# Antibody replacements against an RNA polymerase alpha domain

A lone tryptophan marks this site, on a helix leading into a loop of glycines and lysines. It belongs to the target, an RNA polymerase alpha subunit C-terminal domain-containing protein from Empedobacter.

Target sequence: MKNNKIHSSSLSTKAKNTLSDFYWLTIGGKKIYKEISFSDVEPVNLAQISKLRNVGIITIKELTNFCKENDINYKAYKKPVDNRGRNKKQKQHA

Starting antibody Fv: VH: QVQLVQSGAEVKKPGASVKVSCKASGYTLDDLIIHWVRQAPGQGLEWMGRIVYILGVTKYAPRLQDRVTMTRDTSTSTVYMELSSLRSEDTAVYYCAREHFYKDEEYWGQGTTVTVSS VL: DVVMTQSPLSLPVTLGQPASISCKSSQSLVASDGTNFVHWFQQRPGQSPRRLIYKGSNRDSGVPDRFSGSGSGTDFTLKISRVEAEDVGVYYCMQDKYFPYTFGQGTRLEIK

Predicted complex (target, then binder):
């Protein structure tokens, strides 16, 4: 699974595009959409991915479940907590 | 028209550091990649590195990676490039340039002259 | 590092005549779908650089259609069909397929 291409996976179109954007923004676009594999984006940093435009909790849950089910290394998304124990909202892309 | 406005000229001694700012006027940097490119007097262009504004993720040219740091301040829409252990060969005009991740747009700052002399 | 080699380095041209600038890379810059990771920049005297052509052949917004880019793989060309006085400056090719991103040495275009 890790060497399989992202575009041919069972992920939703939104999740596939999100991983491709993450690859291009972090690893740096040596590969086109159809060449990007899961090994190229490991560990899948869900905290950083959540900062991308139009990425919401549905996509984060989908990616988390997919990574768990397919033994893909990932960094979990965790809401920040302030000094009083309340969850801190993540900034939305303007 | 959107502009990237860079901080003013700097004169530094060898061994010092310089920190150049690049601020977007009228726009946020959320979808932008900011590159730094320098040009020594009479010479060509040298890519120094880039920062993905919303993520803070950086990539540096290997020749500079132990001396260069790129950061951003999301509250002021500003990106910084800091070059340490300055040498005379670091004398150059330093440009920031924006690349929009989703659009085919590119704009350059006006440049910041950094002079390193004893 | 990918070496980008431009020729000629100095290009005197008569107004109204065509100009052609070659850029050769030490490694292939083409992706499997044909995308070329090469871009062309213009720097007019005393100004910041400006991108003219991205991904080998696509003109940026506001760039006159007398500018065109072509080529694939390791050989790329910027052409100006009829040189105008405002075209004076230094032209650079640049690749962004491999880190670090690298520029050619520049071609100085001057009016005879």
């Amino acid at each position: 699974m890790k060497n399989n291409k992202i575009h041919s996976s069972s992920l939703s179109t939104k999740a596939k595009n999100t991983l491709s954007d993450f690859y291009w923004l972090t690893i740096g676009g040596k590969k086109i959409y159809k060449e990007i594999s899961f090994s190229d984006v490991e560990p899948v940093n869900l905290a950083q991915i959540s900062k991308l435009r139009n990425v919401g909790i549905i996509t984060i849950k989908e990616l988390t479940n997919f990574c768990k089910e397919n033994d893909i290394n990932y960094k979990a998304y965790k809401k920040p907590v302030d000094n009083r124990g309340r969850n801190k909202k993540q900034k939305q892309h303007a | 028209q959107v502009q990237l406005v860079q901080s003013g000229a700097e004169v530094k001694k060898p061994g010092a550091s310089v920190k150049v700012s690049c601020k977007a006027s009228g726009y946020t940097l959320d979808d932008l990649i900011i590159h730094w490119v320098r040009q020594a007097p009479g010479q060509g262009l040298e890519w120094m590195g880039r920062i993905v504004y919303i993520l803070g993720v950086t990539k540096y040219a290997p020749r500079l990676q132990d001396r260069v740091t790129m950061t951003r301040d999301t509250s002021t829409s500003t990106v910084y490039m800091e070059l340490s252990s300055l040498r005379s060969e670091d004398t150059a005009v330093y440009y920031c340039a924006r690349e929009h991740f989703y659009k085919d747009e590119e704009y350059w700052g006006q440049g910041t002259t950094v002079t390193v002399s004893s | 590092d990918v070496v980008m080699t431009q020729s000629p380095l100095s290009l005197p041209v008569t107004l109204g005549q065509p100009a052609s600038i070659s850029c050769k890379s030490s490694q292939s810059l083409v992706a499997s779908d044909g995308t070329n990771f090469v871009h062309w920049f213009q720097q007019r005297p005393g100004q910041s650089p400006r991108r003219l052509i991205y991904k080998g052949s696509n003109r940026d917004s506001g760039v006159p259609d007398r500018f065109s880019g072509s080529g694939s793989g390791t050989d790329f060309t910027l052409k100006i069909s009829r040189v105008e006085a405002e075209d004076v400056g230094v032209y650079y090719c640049m690749q962004d397929k491999y880190f670090p991103y690298t520029f050619g040495q520049g071609t100085r275009l001057e009016i005879k």

Every structure was predicted and every outcome came from comparing computed interfaces, so nothing was measured. Antibody residues are marked VH or VL and numbered sequentially along each chain; unmarked residues are the target's.

Initially, VH surrounded Leu25, beside the distinctive Trp24, while VL met Gly28, Ile32 and Glu35. Each variant was built on the best design so far, called the parent sequence.

## Tyrosines in place of VH Phe101 and VL Asp33

Predicted binding was reduced. In CDR-H3, phenylalanine had touched Asp21, Trp24 and Leu25, but tyrosine kept only Leu25, perhaps because its hydroxyl fitted poorly. The CDR-L1 tyrosine retained Ile32 and added Glu35. Neither was kept.

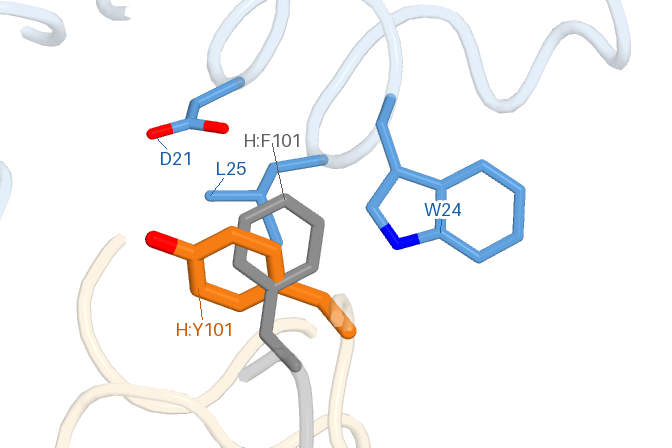
Tyrosine (orange) in place of VH Phe101 (gray), with target Asp21, Trp24 and Leu25 (blue). In every panel, a dashed line is a polar contact in that particular model; the text goes by what most predictions agree on, which may be fewer bonds.

## Tyrosine, histidine and leucine in place of VL Phe37, Tyr98 and Phe99

This variant came out far behind in the prediction. Of these CDR-L1 and CDR-L3 residues, only VL Phe99 had made steady contact, with Gly28. The variant could not be placed reliably, leaving the loss unexplained.

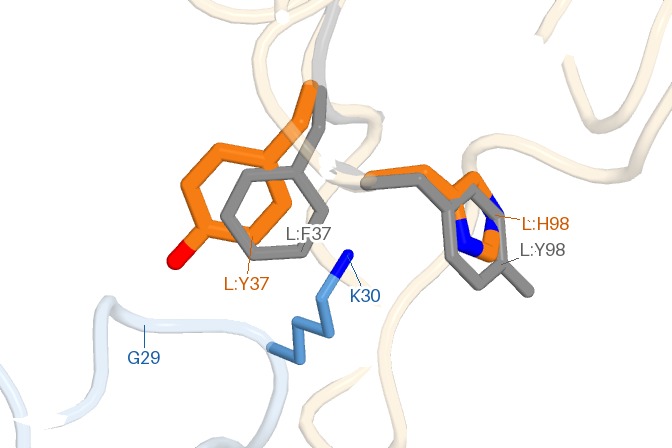
VL Tyr37 and His98 overlaid on the parent pose, near target Gly29 and Lys30.

## Histidines in place of VH Asp30 and Asp31, tryptophan in place of VH Val52

The calculation strongly disfavored these replacements and gave no dependable pose. In CDR-H1, VH Asp30 had grazed Ala94 and VH Asp31 had formed a salt bridge with Arg53. Histidine would forfeit that charge pairing, while tryptophan might crowd Leu25 against CDR-H2.

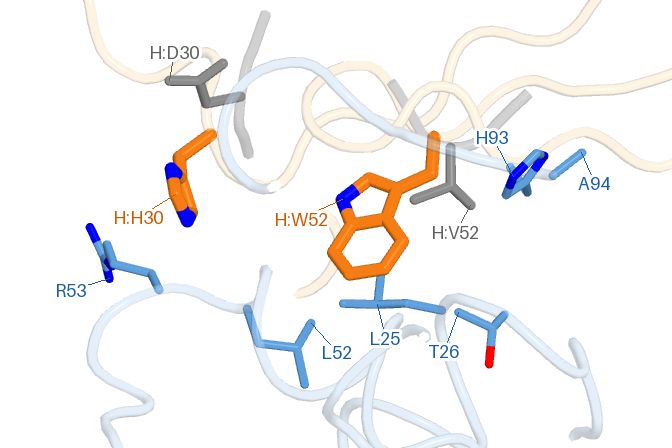
VH His30 and Trp52, with target Leu25, Arg53 and Ala94.

## Valine, tyrosine and aspartate in place of VH Ile33, Arg50 and Tyr102

The combination was predicted to be damaging, with uncertain geometry. VH Ile33 had rested against Leu25, while VH Arg50 hydrogen-bonded to its backbone and VH Tyr102 to Asp21. All three heavy-chain loops may thus have lost support.

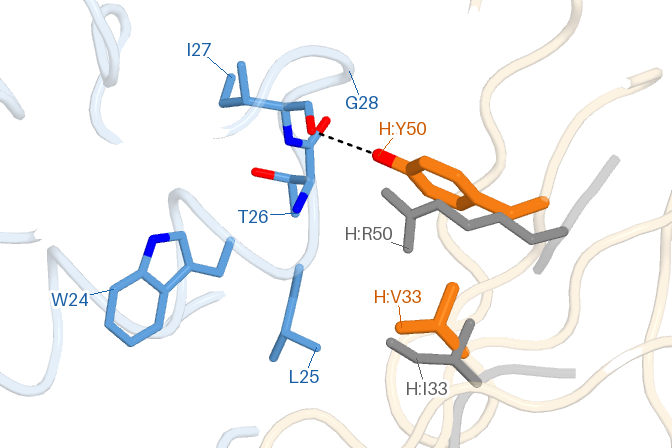
VH Tyr50 and Val33, with target Trp24 through Gly28.

## Leucine, tyrosine and leucine in place of VL Ala31, Phe37 and Phe99

Predicted binding was improved, and this became the parent sequence. In CDR-L1, alanine had only brushed Ile32, whereas leucine lay against Lys30, Lys31 and Ile32. VL Tyr37 reached Trp24 and Lys30, though VL Leu99 scarcely met Gly28. Lys30 also gained hydrogen bonds with VL Tyr101 and the VL Asp96 backbone.

Lysine's hydrocarbon stem makes a good partner for nonpolar groups. The other two replacements had fared badly alongside VL His98, suggesting that VL Leu31 mattered, though it was not isolated.

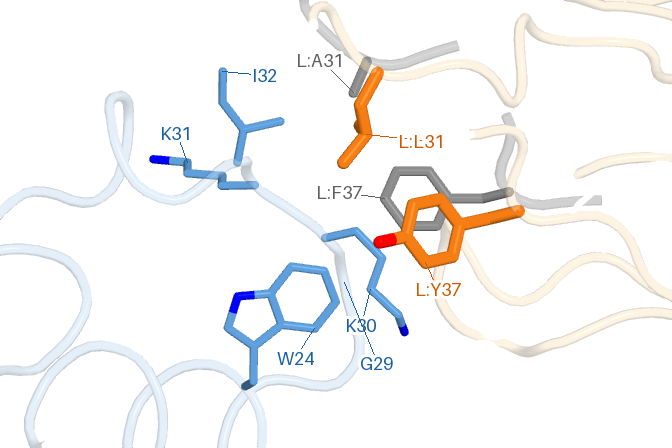
VL Leu31 and Tyr37, with target Trp24, Lys30, Lys31 and Ile32.

## Tyrosine in place of VH Leu32, alanine and histidine in place of VL Leu31 and Tyr98

Predicted binding was sharply reduced, and no trustworthy pose emerged. Of the three, only VL Leu31 had steadily touched the target, so losing its reach across Lys30 to Ile32 was a plausible cause.

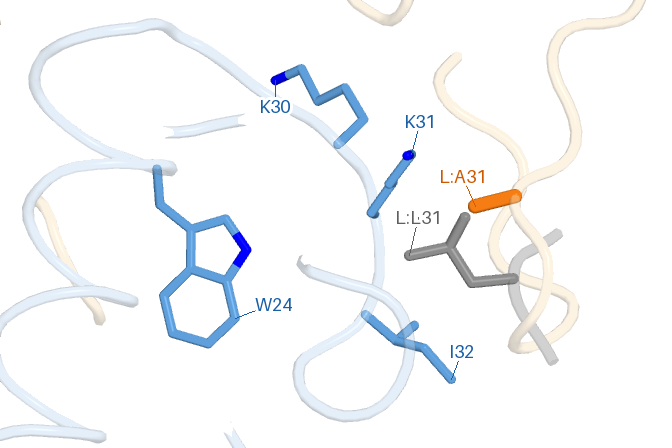
Alanine in place of VL Leu31, with target Trp24 and Lys30 through Ile32.

## Threonine in place of VH Val57, arginine and phenylalanine in place of VL Lys97 and Leu99

These were predicted to be tolerated, with no clear gain, and were not kept. Threonine loosened the CDR-H2 contact with Thr26. In CDR-L3, arginine made a backbone-to-backbone hydrogen bond with Lys30, and phenylalanine restored packing against Gly28. The effects may have cancelled.

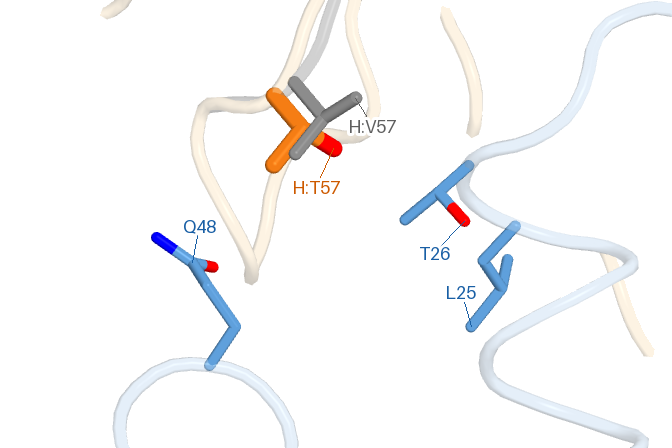
Threonine in place of VH Val57, with target Leu25, Thr26 and Gln48.

## Glutamate and leucine in place of VH Arg50 and Val57, glutamine in place of VL Asp96

The prediction put this variant far behind, without a reliable arrangement. VH Arg50 had hydrogen-bonded to the Trp24 and Leu25 backbone, and glutamate cannot donate such bonds. The other replacements may also have disturbed contacts with Thr26 and Lys30.

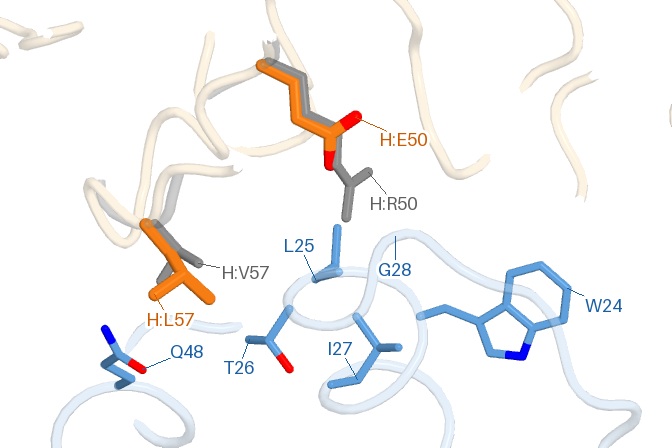
VH Glu50 and Leu57 overlaid on the parent pose, near target Trp24 through Gly28.

## Glycine in place of VH Arg50, valine in place of VL Tyr101

This pair was predicted to be severely damaging. Its pose was uncertain, but neither replacement could supply the former side-chain hydrogen bonds, from CDR-H2 to the target backbone and from CDR-L3 to Lys30.

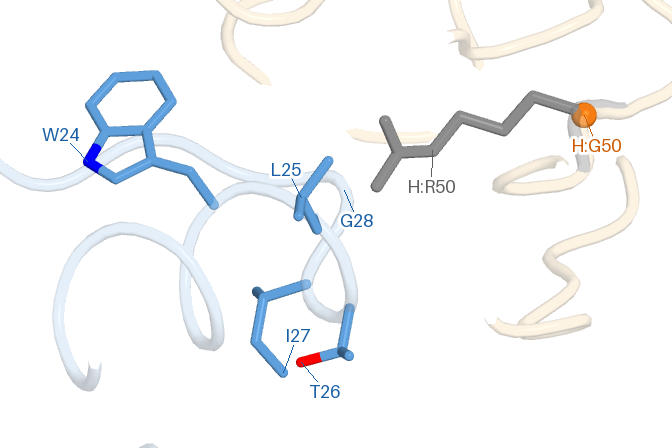
VH Gly50 overlaid on the parent pose, near target Trp24 through Gly28.

## Tyrosine and threonine in place of VH Ile54 and Tyr102, leucine in place of VL Asp33

The calculation disfavored this variant. The new CDR-H2 tyrosine reached Leu25, Leu52 and Arg53, and leucine retained Ile32. However, threonine lost the Asp21 hydrogen bond, and the pose shifted, separating VH Ile33 from Leu25 and VH Phe101 from Asp21. Those losses apparently outweighed the gains.

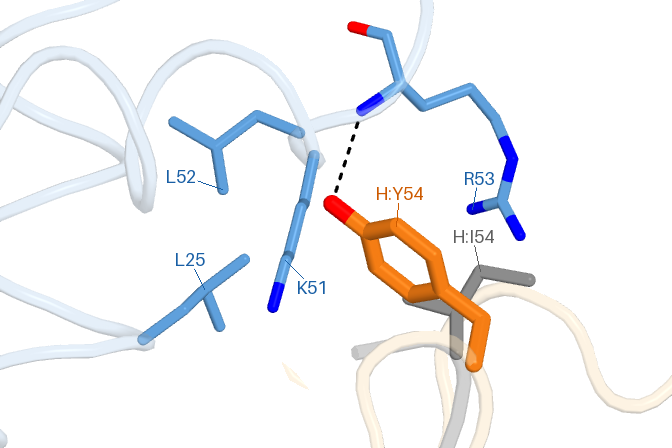
VH Tyr54 with target Leu25, Leu52 and Arg53, the parent overlaid on the new pose.

## Threonine in place of VH Leu55, tryptophan in place of VL Tyr101

Predicted binding was greatly reduced, with the placement unresolved. The CDR-H2 leucine had nestled among Leu25, Gln48, Lys51 and Leu52. Smaller, polar threonine probably filled that space poorly, and tryptophan lacked tyrosine's hydroxyl for bonding Lys30.

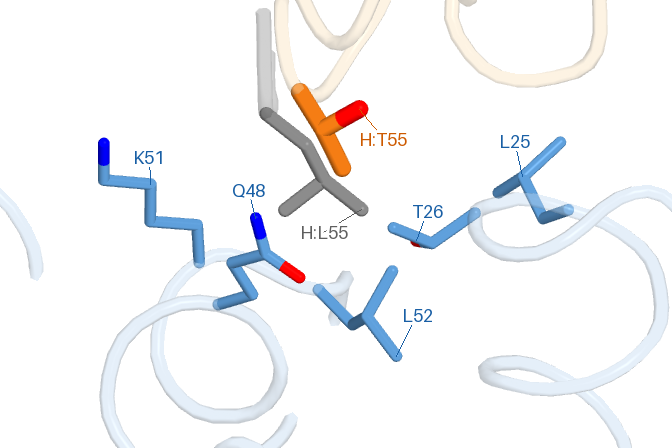
Threonine in place of VH Leu55, with target Leu25, Gln48, Lys51 and Leu52.

## Glutamates in place of VH Phe101 and VL Tyr37, tryptophan in place of VL Leu31

This set was heavily disfavored by the calculation and yielded no credible pose. Both lost rings had touched Trp24, where charged groups would likely be costly to bury. Tryptophan may also have been too bulky beside Lys30.

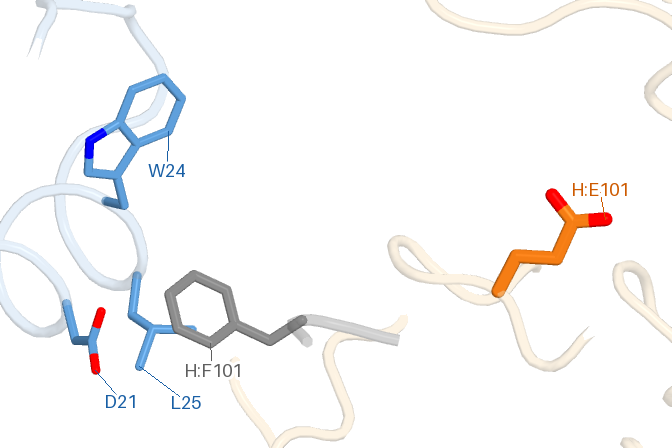
VH Glu101 overlaid on the parent pose, near target Asp21, Trp24 and Leu25.

## Valine and phenylalanine in place of VH Ile54 and Glu106, arginine in place of VL Lys97

This variant came out ahead in the prediction and became the parent sequence. Valine settled against Lys51, which isoleucine had only skimmed. Arginine again bonded Lys30 through the backbone, and VL Asp96 gained a salt bridge to that lysine, although the similarly charged VH Arg50 also lay close. VH position 106, in CDR-H3, made no steady contact before or after. No single replacement could be credited.

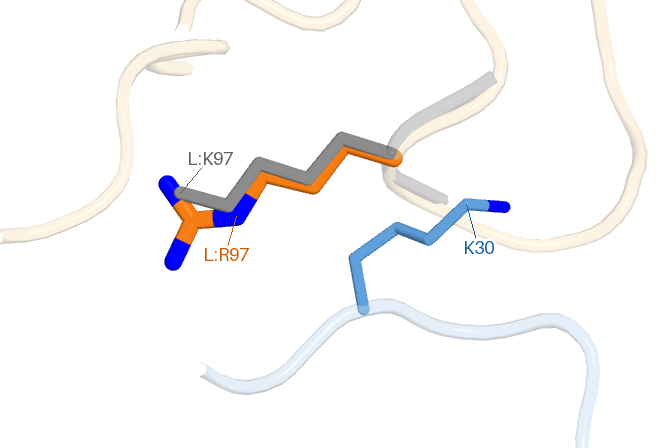
Arginine in place of VL Lys97, with target Lys30.

## Tryptophan and leucine in place of VL Asp96 and Tyr101

Together these were predicted to be damaging. CDR-L3 lost the salt bridge and hydrogen bonds these residues had made with Lys30, plus a bond to the Gly28 backbone. The pose shifted, and tryptophan merely grazed Trp24. Hydrophobic bulk seemed a poor substitute for polar partners.

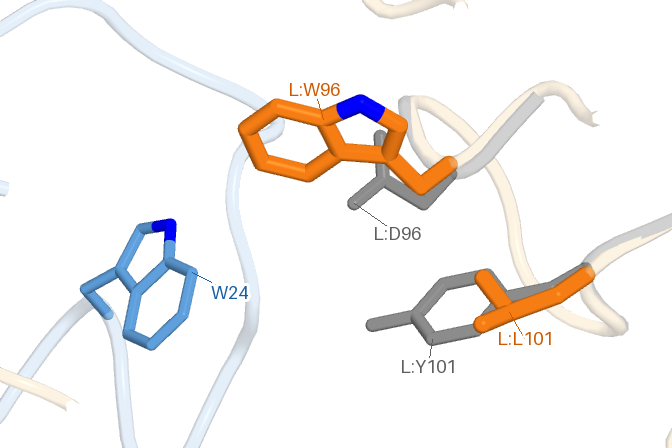
VL Trp96 and Leu101 with target Trp24, the parent overlaid on the new pose.

## Tryptophan in place of VH Asp31, histidine in place of VL Tyr98

The pair was predicted to be advantageous and was carried forward. Tryptophan traded the CDR-H1 salt bridge with Arg53 for packing across Leu25, Leu52 and Arg53; a broad ring suits both leucine and arginine's flat face. VL Asp96 also lost its salt bridge. VL position 98 still made no steady contact, so tryptophan was the likelier, though unproven, contributor.

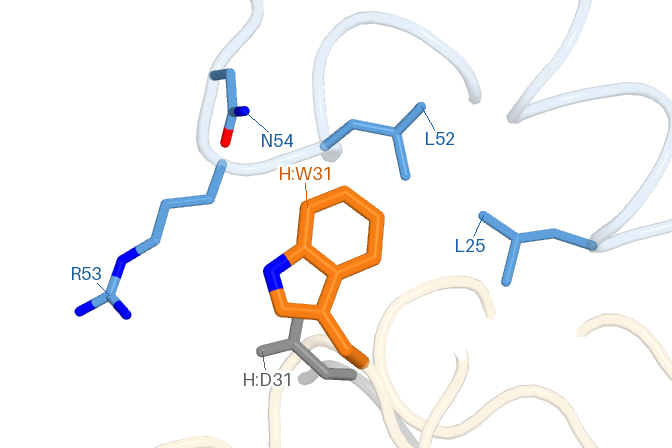
Tryptophan in place of VH Asp31, with target Leu25, Leu52 and Arg53.

## Serine, isoleucine and tyrosine in place of VH Trp31, Arg50 and Leu55

The variant fell far behind in the prediction, with no convincing pose. Serine removed the broad ring, isoleucine could not reproduce arginine's bonds to the Leu25 and Ile27 backbone, and tyrosine may have overfilled the space beside Phe22 and Leu52.

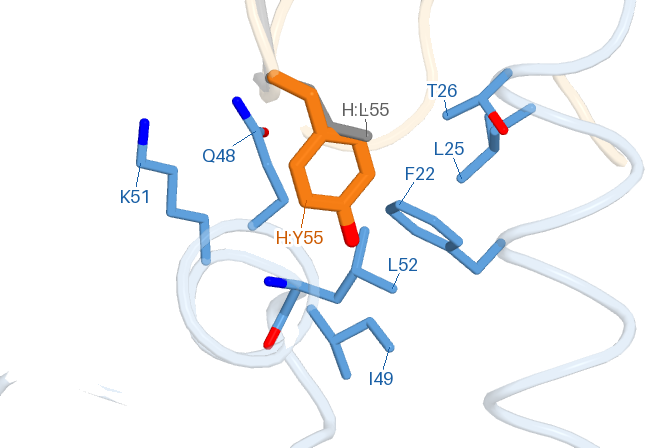
VH Tyr55 overlaid on the parent pose, near target Phe22, Gln48, Lys51 and Leu52.

## What the predictions favor

The best design carried VH Trp31, Val54 and Phe106 with VL Leu31, Tyr37, Arg97, His98 and Leu99. Its confidently modelled interface came out far ahead of the start.

Final sequence: VH: QVQLVQSGAEVKKPGASVKVSCKASGYTLDWLIIHWVRQAPGQGLEWMGRIVYVLGVTKYAPRLQDRVTMTRDTSTSTVYMELSSLRSEDTAVYYCAREHFYKDEFYWGQGTTVTVSS VL: DVVMTQSPLSLPVTLGQPASISCKSSQSLVLSDGTNYVHWFQQRPGQSPRRLIYKGSNRDSGVPDRFSGSGSGTDFTLKISRVEAEDVGVYYCMQDRHLPYTFGQGTRLEIK

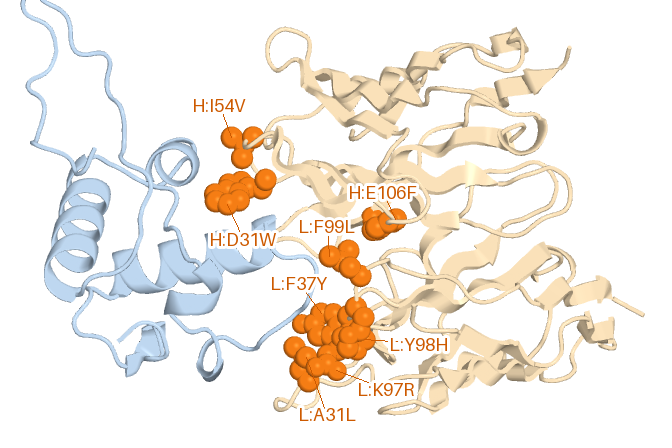
The final complex, with target pale blue, antibody pale orange and replaced side chains as orange spheres.

The predictions favor nonpolar cover over Trp24, Leu25 and Leu52: aromatics at VH 31 and 101, and aliphatic side chains at VH 33, 52 and 55. They also favor keeping VH Arg50 to bond the target backbone and VH Tyr102 to bond Asp21. Around Lys30, they favor packing from VL Leu31 and VL Tyr37, with hydrogen bonds from VL Asp96 and VL Tyr101.

Because replacements came in groups, the cautions are inferences: avoid replacing VH Arg50, resizing VH Leu55, swapping the rings beside Trp24 for acids, or stripping Lys30 of its polar partners.